Reshaping a nanobody against cobalt-precorrin 5A hydrolase

An aspartate in a loop just beyond a helix marks this site on cobalt-precorrin 5A hydrolase from Azospirillaceae. Every structure and binding outcome here is a computed prediction, not a measurement.

Target sequence: MVGRPLIAGIGCRRGTSLAALSSALNDALANADRTRVDLTALASWTGKGDEPGLLALAEGWGLPLHLLDSDALTAQPVSQPSAAVTTLTGLPSVAEAAARATAGPNARPLLPRHVVGGVVVALVEGT

Starting nanobody: QVQLQESGGGLVQAGGSLRLSCAASGNPRLINTMGWYRQAPGKEREFVAAILSSGRTVYADSVKGRFTISRDNAKNTVYLQMNSLKPEDTAVYYCASIKYDYWGQGTQVTVSS

Structure prediction before any mutation:
Amino acid sequence: MVGRPLIAGIGCRRGTSLAALSSALNDALANADRTRVDLTALASWTGKGDEPGLLALAEGWGLPLHLLDSDALTAQPVSQPSAAVTTLTGLPSVAEAAARATAGPNARPLLPRHVVGGVVVALVEGT
Amino acid sequence: QVQLQESGGGLVQAGGSLRLSCAASGNPRLINTMGWYRQAPGKEREFVAAILSSGRTVYADSVKGRFTISRDNAKNTVYLQMNSLKPEDTAVYYCASIKYDYWGQGTQVTVSS
Repeated sequence: MVGRPLIAGIGCRRGTSLAALSSALNDALANADRTRVDLTALASWTGKGDEPGLLALAEGWGLPLHLLDSDALTAQPVSQPSAAVTTLTGLPSVAEAAARATAGPNARPLLPRHVVGGVVVALVEGT
Repeated sequence: QVQLQESGGGLVQAGGSLRLSCAASGNPRLINTMGWYRQAPGKEREFVAAILSSGRTVYADSVKGRFTISRDNAKNTVYLQMNSLKPEDTAVYYCASIKYDYWGQGTQVTVSS
């Protein structure tokens, strides 16, 4: 049986390395009792579309990377909105919002906000 | 509550092997998902491997094929078998109860060229 889609939303600073992104994503997956093979997609903000580390992560893990614009992100009902995100780059709000936008309506957050080494990961299951 | 105690670190030449052990004591419900992390001097702590409650395993790409995580539930002990060691594997290795944020104090692994 095919399981529910699992989307990893990623927020990170510019220049974040593939190693840091991979480490944070593996840590988040283990925290949610999931593995790399459970993932169906990565998601982030269109402003990260040229980040070499994020592109390398998607390619190396064999996952589509969905990039959401600001309108799509701000429409999402996130579990843990942060005022600091609004001020700096939207990192925590970006991760959950992008994952929810990609997972679709009625998505269930498994891990709404997980931060390791300056990387924010959200794990959301679709229906 | 959980207490975690690592052992098995040491000095080994490149190409060699070490087996790390993590003995857990306390509530067995808090040690179902266990992992290994490492921190090299001047670097951030990074994920190495995990064994999930289902028994499924996860590895960082840098160690996949060389390291094996395993568990003996009767002894409440998690192992990290490290083969084909490289100098870049030199770090302090930490055992963790991932979901509940319990950590051991770490064991040093030094791989000489």

Residues are numbered sequentially along each chain, not by an antibody scheme. The aspartate is target D33, followed by R34 and T35 and preceded by helical residues including N26, D27, A30 and N31. Mutations are always in the binder, and each round is compared with the parent, the best design so far.

1. What is the expected effect of R56E on binding? It is expected to diminish binding greatly. In the parent, CDR2 residue R56 rests on target T35 and forms a salt bridge with target D38. Glutamate reverses the charge and probably repels that aspartate. No reliable complex emerges, so the parent stays.

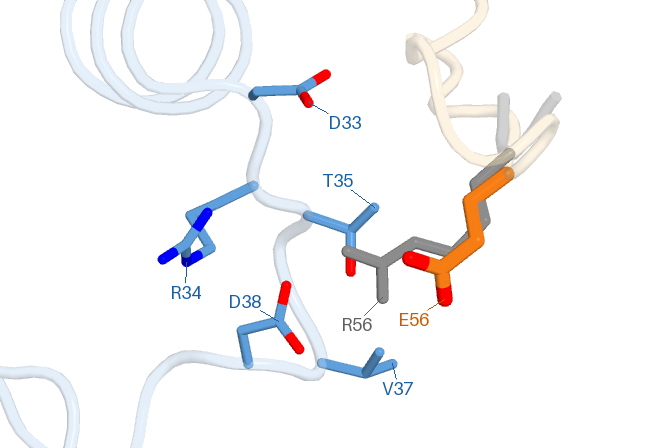
R56E near target T35 and D38, with the old side chain gray, the new one orange and target residues blue. These views use one predicted model apiece and draw its polar contacts as dashes; the description keeps to bonds found in a majority of the models.

2. If we make L52Y, do we lose affinity? Yes, predicted affinity falls sharply. L52, in CDR2, nestles against target A30, D33 and R34, where helix gives way to loop. The tyrosine variant finds no settled position, suggesting that its ring is too bulky there. We keep leucine.

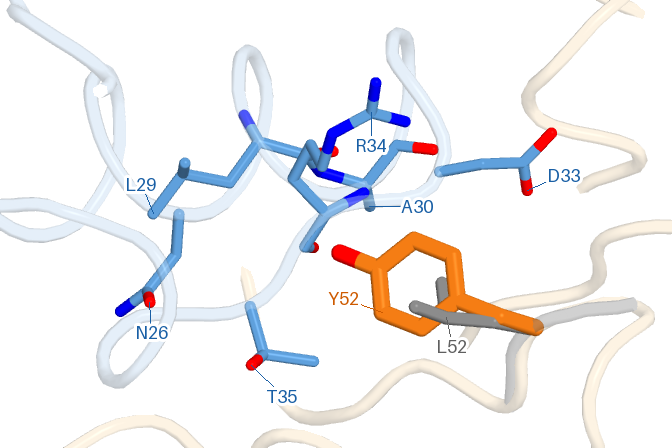
L52Y laid onto the parent's pose, near target A30, D33 and R34.

3. How does T33Y/Y59Q alter the way the binder recognises the target? Modelled recognition becomes far worse. Binder T33, in CDR1, hydrogen-bonds to target D33, while Y59 in CDR2 only grazes target N26. A large ring could disrupt that bond, but the variant's placement is uncertain and neither mutation can be blamed alone. Both are dropped.

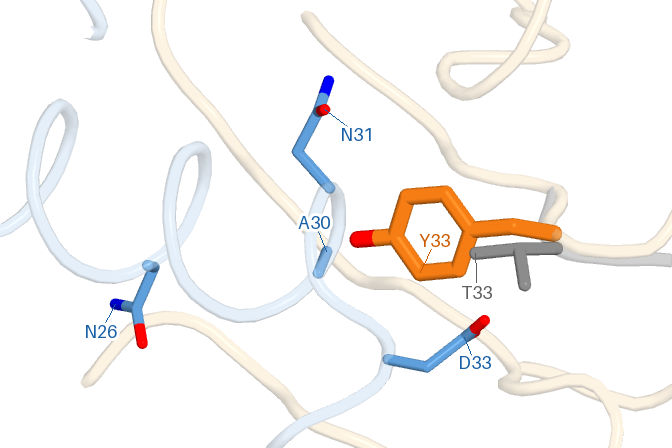
T33Y laid onto the parent's pose, near target A30, N31 and D33.

4. Consider S53K/Y59S. Does it raise, lower or preserve binding? It raises predicted binding, and becomes the parent. In CDR2, K53 brushes target D33 just as serine did, while S59 gives up tyrosine's faint contact with target N26. Binder R56 also stops packing against target T35. These contacts do not explain the gain. Lysine near an aspartate may help electrostatically, but neither mutation is tested alone.

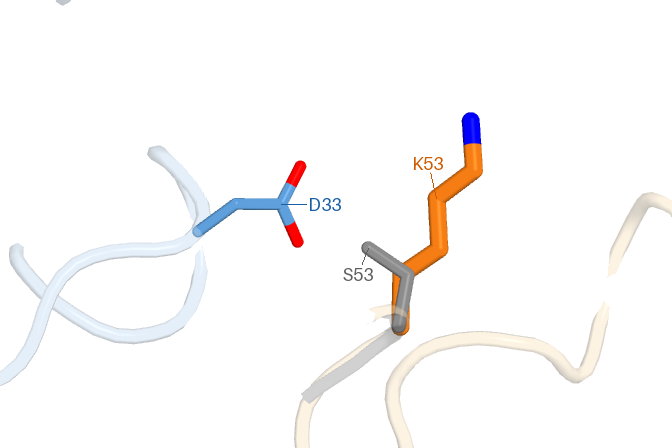
S53K beside target D33.

5. True or false: T33V strengthens binding. False; predicted binding gets much weaker, with no dependable pose. Valine is nearly threonine's shape but has a methyl in place of the hydroxyl. The likely cause is therefore loss of the hydrogen bond to target D33, rather than crowding. Threonine stays.

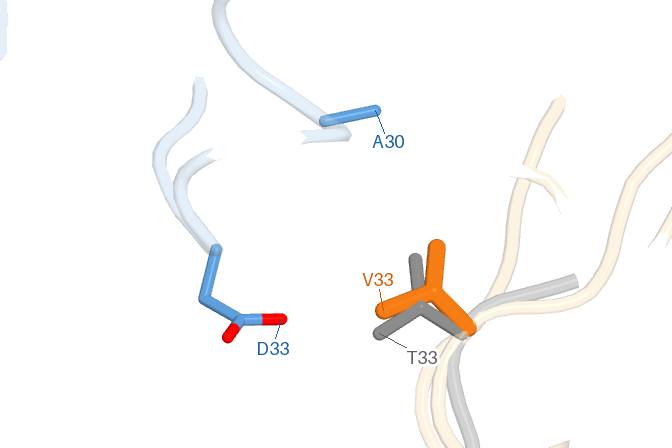
T33V laid onto the parent's pose, near target A30 and D33.

6. Does K99Y leave binding intact? No, it is predicted to impair binding severely. K99, in CDR3, lies against target N31 and makes a salt bridge with target D33. Tyrosine replaces a flexible, charged chain with a neutral ring, which plausibly explains why the variant cannot be placed with confidence. It is discarded.

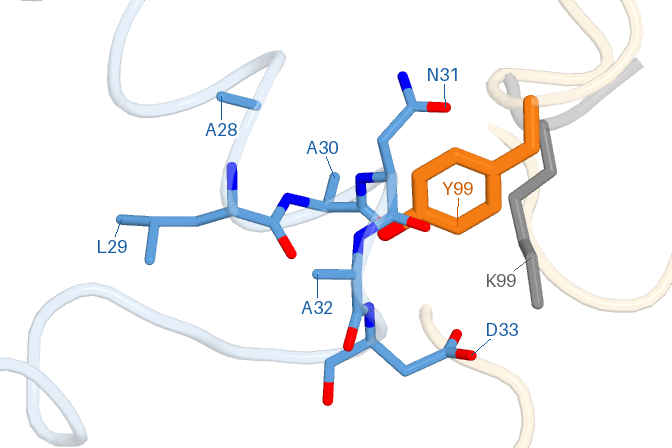
K99Y laid onto the parent's pose, near target N31 and D33.

7. What effect should we expect from V58I? It is expected to enhance binding. V58, in CDR2, only skims target N26 and T35. Isoleucine, one carbon larger, packs against both and also reaches target L29 and A30, apparently filling spare room between helix and loop. Elsewhere, framework F47 gains packing on target D27, and binder R56 regains it on target T35. I58 is carried forward.

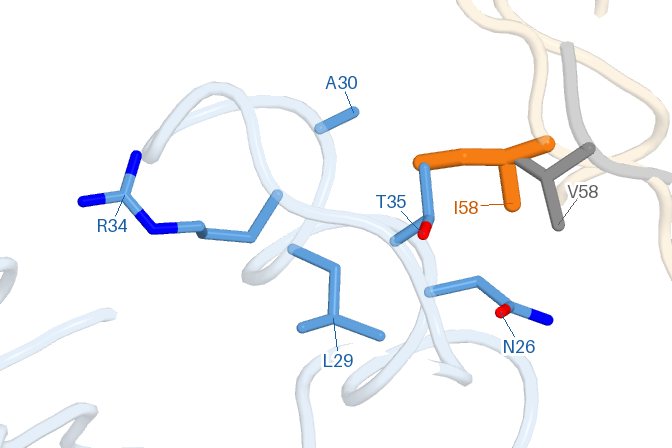
V58I among target N26, L29, A30 and T35.

8. If we make R56Q/I58Y, do we lose affinity? Yes, computed affinity drops steeply. In this parent, R56 packs against and hydrogen-bonds to target T35 while pairing with target D38, and I58 fits against the helix. Glutamine removes the charge, and tyrosine may overfill isoleucine's space. Either could account for the lack of a credible pose, and neither is kept.

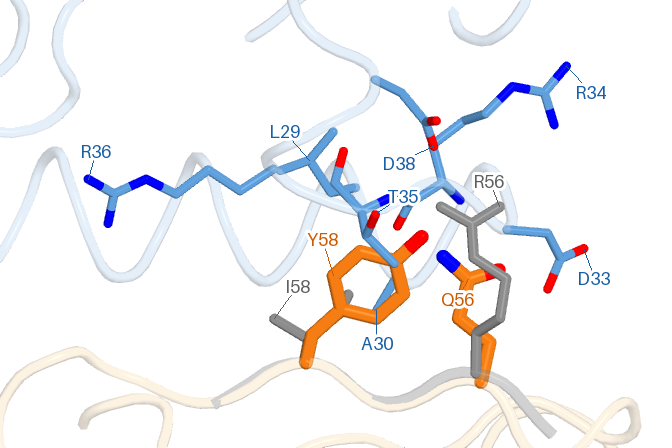
R56Q/I58Y laid onto the parent's pose, near target L29, A30, T35 and D38.

9. How does L52W/K99R alter recognition? Predicted recognition worsens greatly, and no convincing complex forms. Tryptophan puts an even larger ring than round 2's tyrosine against target A30, D33 and R34. Arginine keeps the charge that K99 offers target D33, but changes its shape and reach. Crowding at 52 could suffice, so arginine's own effect remains unknown. The parent stands.

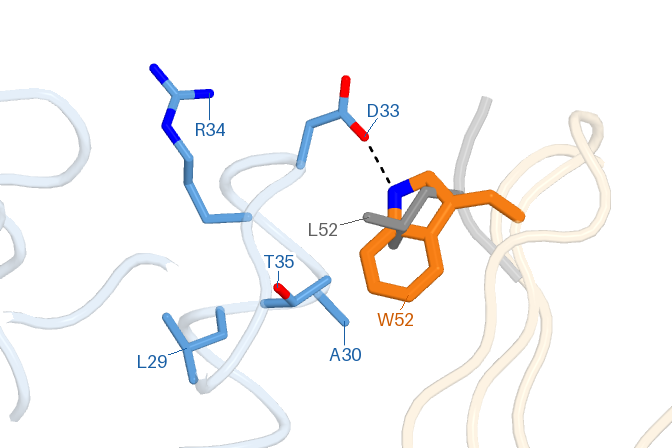
L52W near target A30, D33 and R34.

10. Consider T33D/R56H. Does it raise, lower or preserve binding? It lowers modelled binding substantially. An aspartate at binder position 33 would face target D33, trading a hydrogen bond for likely repulsion. Histidine at 56 is shorter than arginine and mostly neutral, a poorer match for target D38. The pose is unresolved, the two effects cannot be separated, and both mutations are set aside.

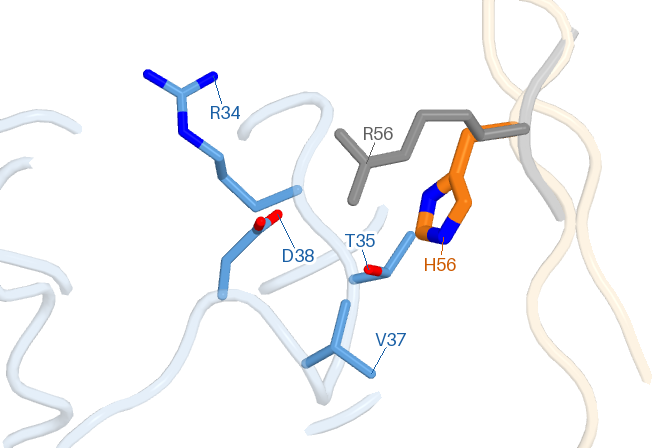
R56H laid onto the parent's pose, near target T35 and D38.

11. True or false: I58V/K99I strengthens binding. False; computed binding is far weaker, and the parent is retained. Valine undoes round 7's added packing, while isoleucine at 99 cannot form a salt bridge with target D33. This variant is the round 4 design plus K99I. That design has a defined pose and this one does not, which points to the loss of lysine.

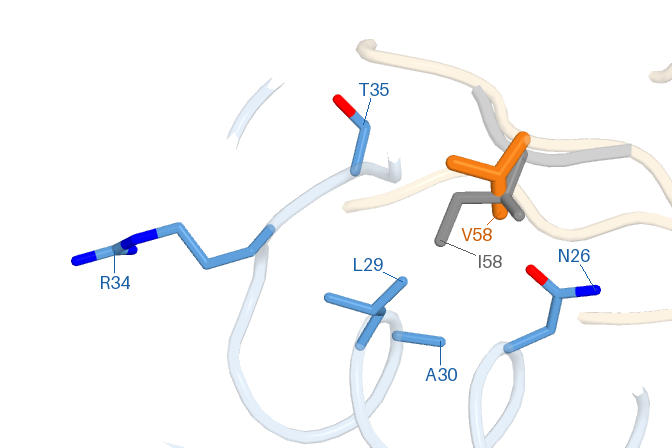
I58V laid onto the parent's pose, near target N26, L29, A30 and T35.

12. Does I98F leave binding intact? No, predicted binding suffers badly. I98, in CDR3, sits against target A30 on the helix. Alanine's small side chain lets a partner approach closely, perhaps leaving too little room for a rigid phenyl ring. The variant has no trustworthy placement, and isoleucine remains.

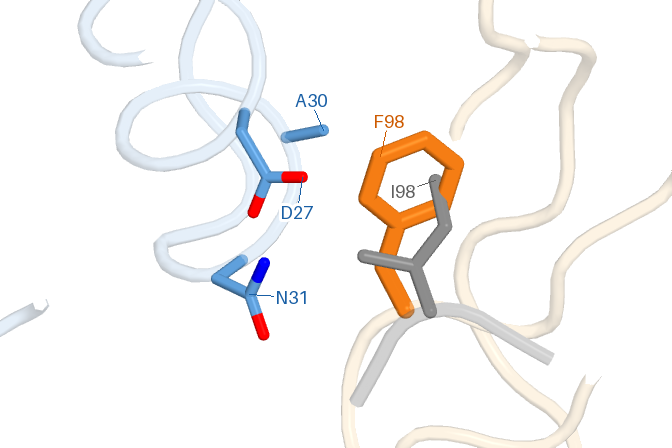
I98F near target D27, A30 and N31.

13. What is the expected effect of K99Q? It is expected to diminish binding markedly, leaving the pose in doubt. Glutamine is polar and flexible and could hydrogen-bond near target N31 and D33, but it is shorter than lysine and uncharged. Together with tyrosine and isoleucine, it suggests that the salt bridge to target D33 is what matters here. K99 stays.

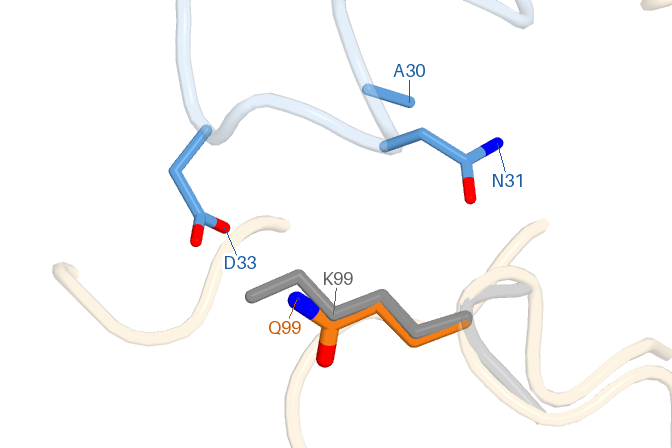
K99Q laid onto the parent's pose, near target A30, N31 and D33.

14. If we make T33L, do we lose affinity? Yes, predicted affinity falls a long way, with no clear binding arrangement. Leucine offers more nonpolar surface than threonine but no side-chain hydrogen bond to target D33. As with valine, hydrocarbon seems a poor neighbour for that carboxylate. The parent is unchanged.

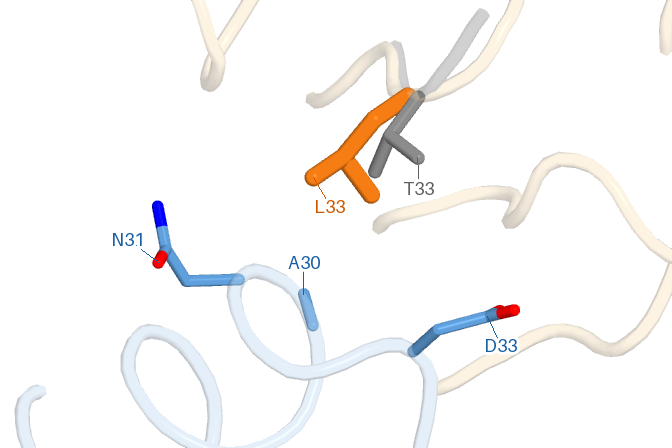
T33L near target A30, N31 and D33.

15. How does L52I/R56K alter recognition? Modelled recognition improves, and this becomes the parent. I52 keeps leucine's packing against target A30, D33 and R34. K56 still rests on target T35, but loses arginine's hydrogen bond to it and the salt bridge to target D38, so neither appears essential. Binder K53 gains a backbone hydrogen bond with target D33. A small resettling of CDR2 may be responsible, though the credit cannot be divided between the mutations.

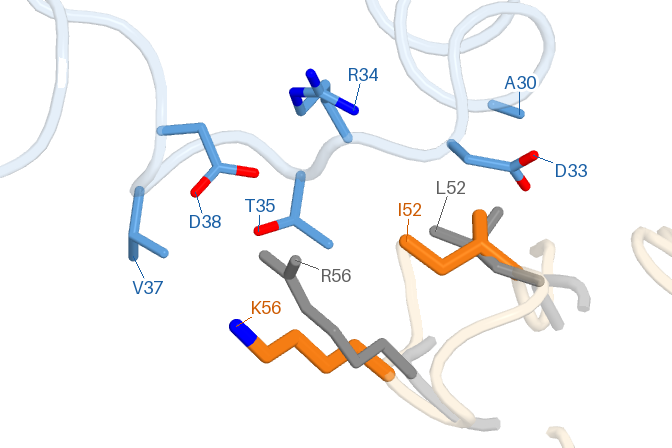
L52I/R56K near target A30, D33, R34, T35 and D38.

16. Consider I52F/K99I. Does it raise, lower or preserve binding? It lowers predicted binding drastically, and no firm pose results. Phenylalanine brings a ring to the spot where I52 meets target A30, D33 and R34, while K99I removes the salt bridge to target D33. Both echo earlier losses, and either might be enough. Neither is adopted.

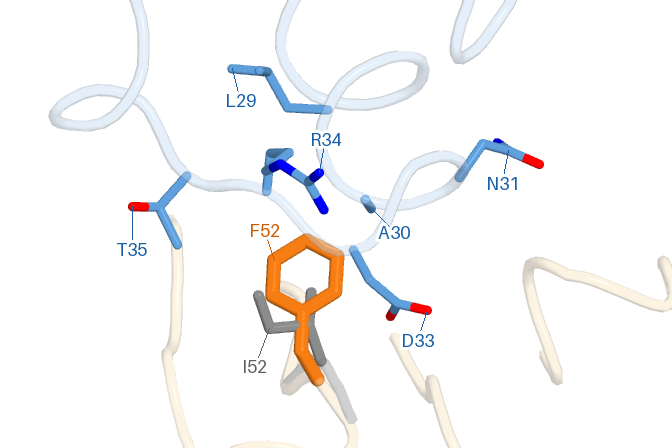
I52F laid onto the parent's pose, near target A30, D33 and R34.

The best design is that of round 15, carrying L52I/S53K/R56K/V58I/Y59S. It is predicted to bind far better than the start, with a confidently modelled interface.

Final nanobody: QVQLQESGGGLVQAGGSLRLSCAASGNPRLINTMGWYRQAPGKEREFVAAIIKSGKTISADSVKGRFTISRDNAKNTVYLQMNSLKPEDTAVYYCASIKYDYWGQGTQVTVSS

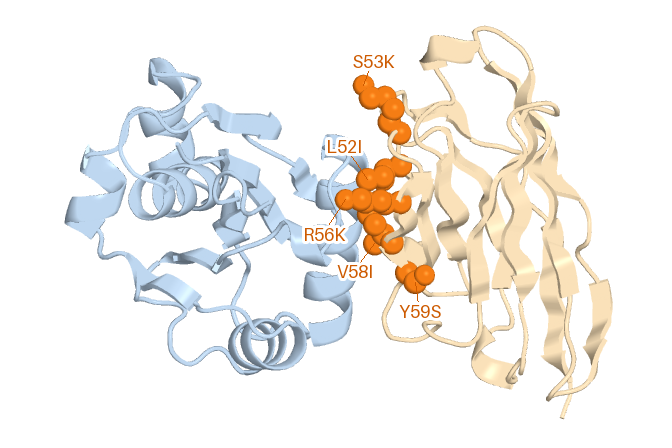
The whole final complex, with the target pale blue, the binder pale orange and side chains that differ from the start as orange spheres.

The predictions favor, above all, polar partners for target D33: a small hydrogen-bonding threonine at binder position 33 and a charged lysine at 99, joined by a backbone hydrogen bond from K53. Around target A30 they favor branched aliphatic side chains: leucine or isoleucine at 52, isoleucine rather than valine at 58, and isoleucine at 98. Position 56, against target T35, does best with a long, positive side chain, even without a direct salt bridge.

The binder's framework also contributes, though these contacts are never varied: Y37 hydrogen-bonds to target D27, F47 lies along target S23, N26 and D27, and D61 pairs with target R36. Binder K64 sits close to that same arginine, a possible untested repulsion.

The predictions argue against nonpolar residues at 33, neutral ones at 99, and acid at 56. They also disfavor aromatic rings at 52 and 98, and possibly at 58, where the only evidence is a double mutation.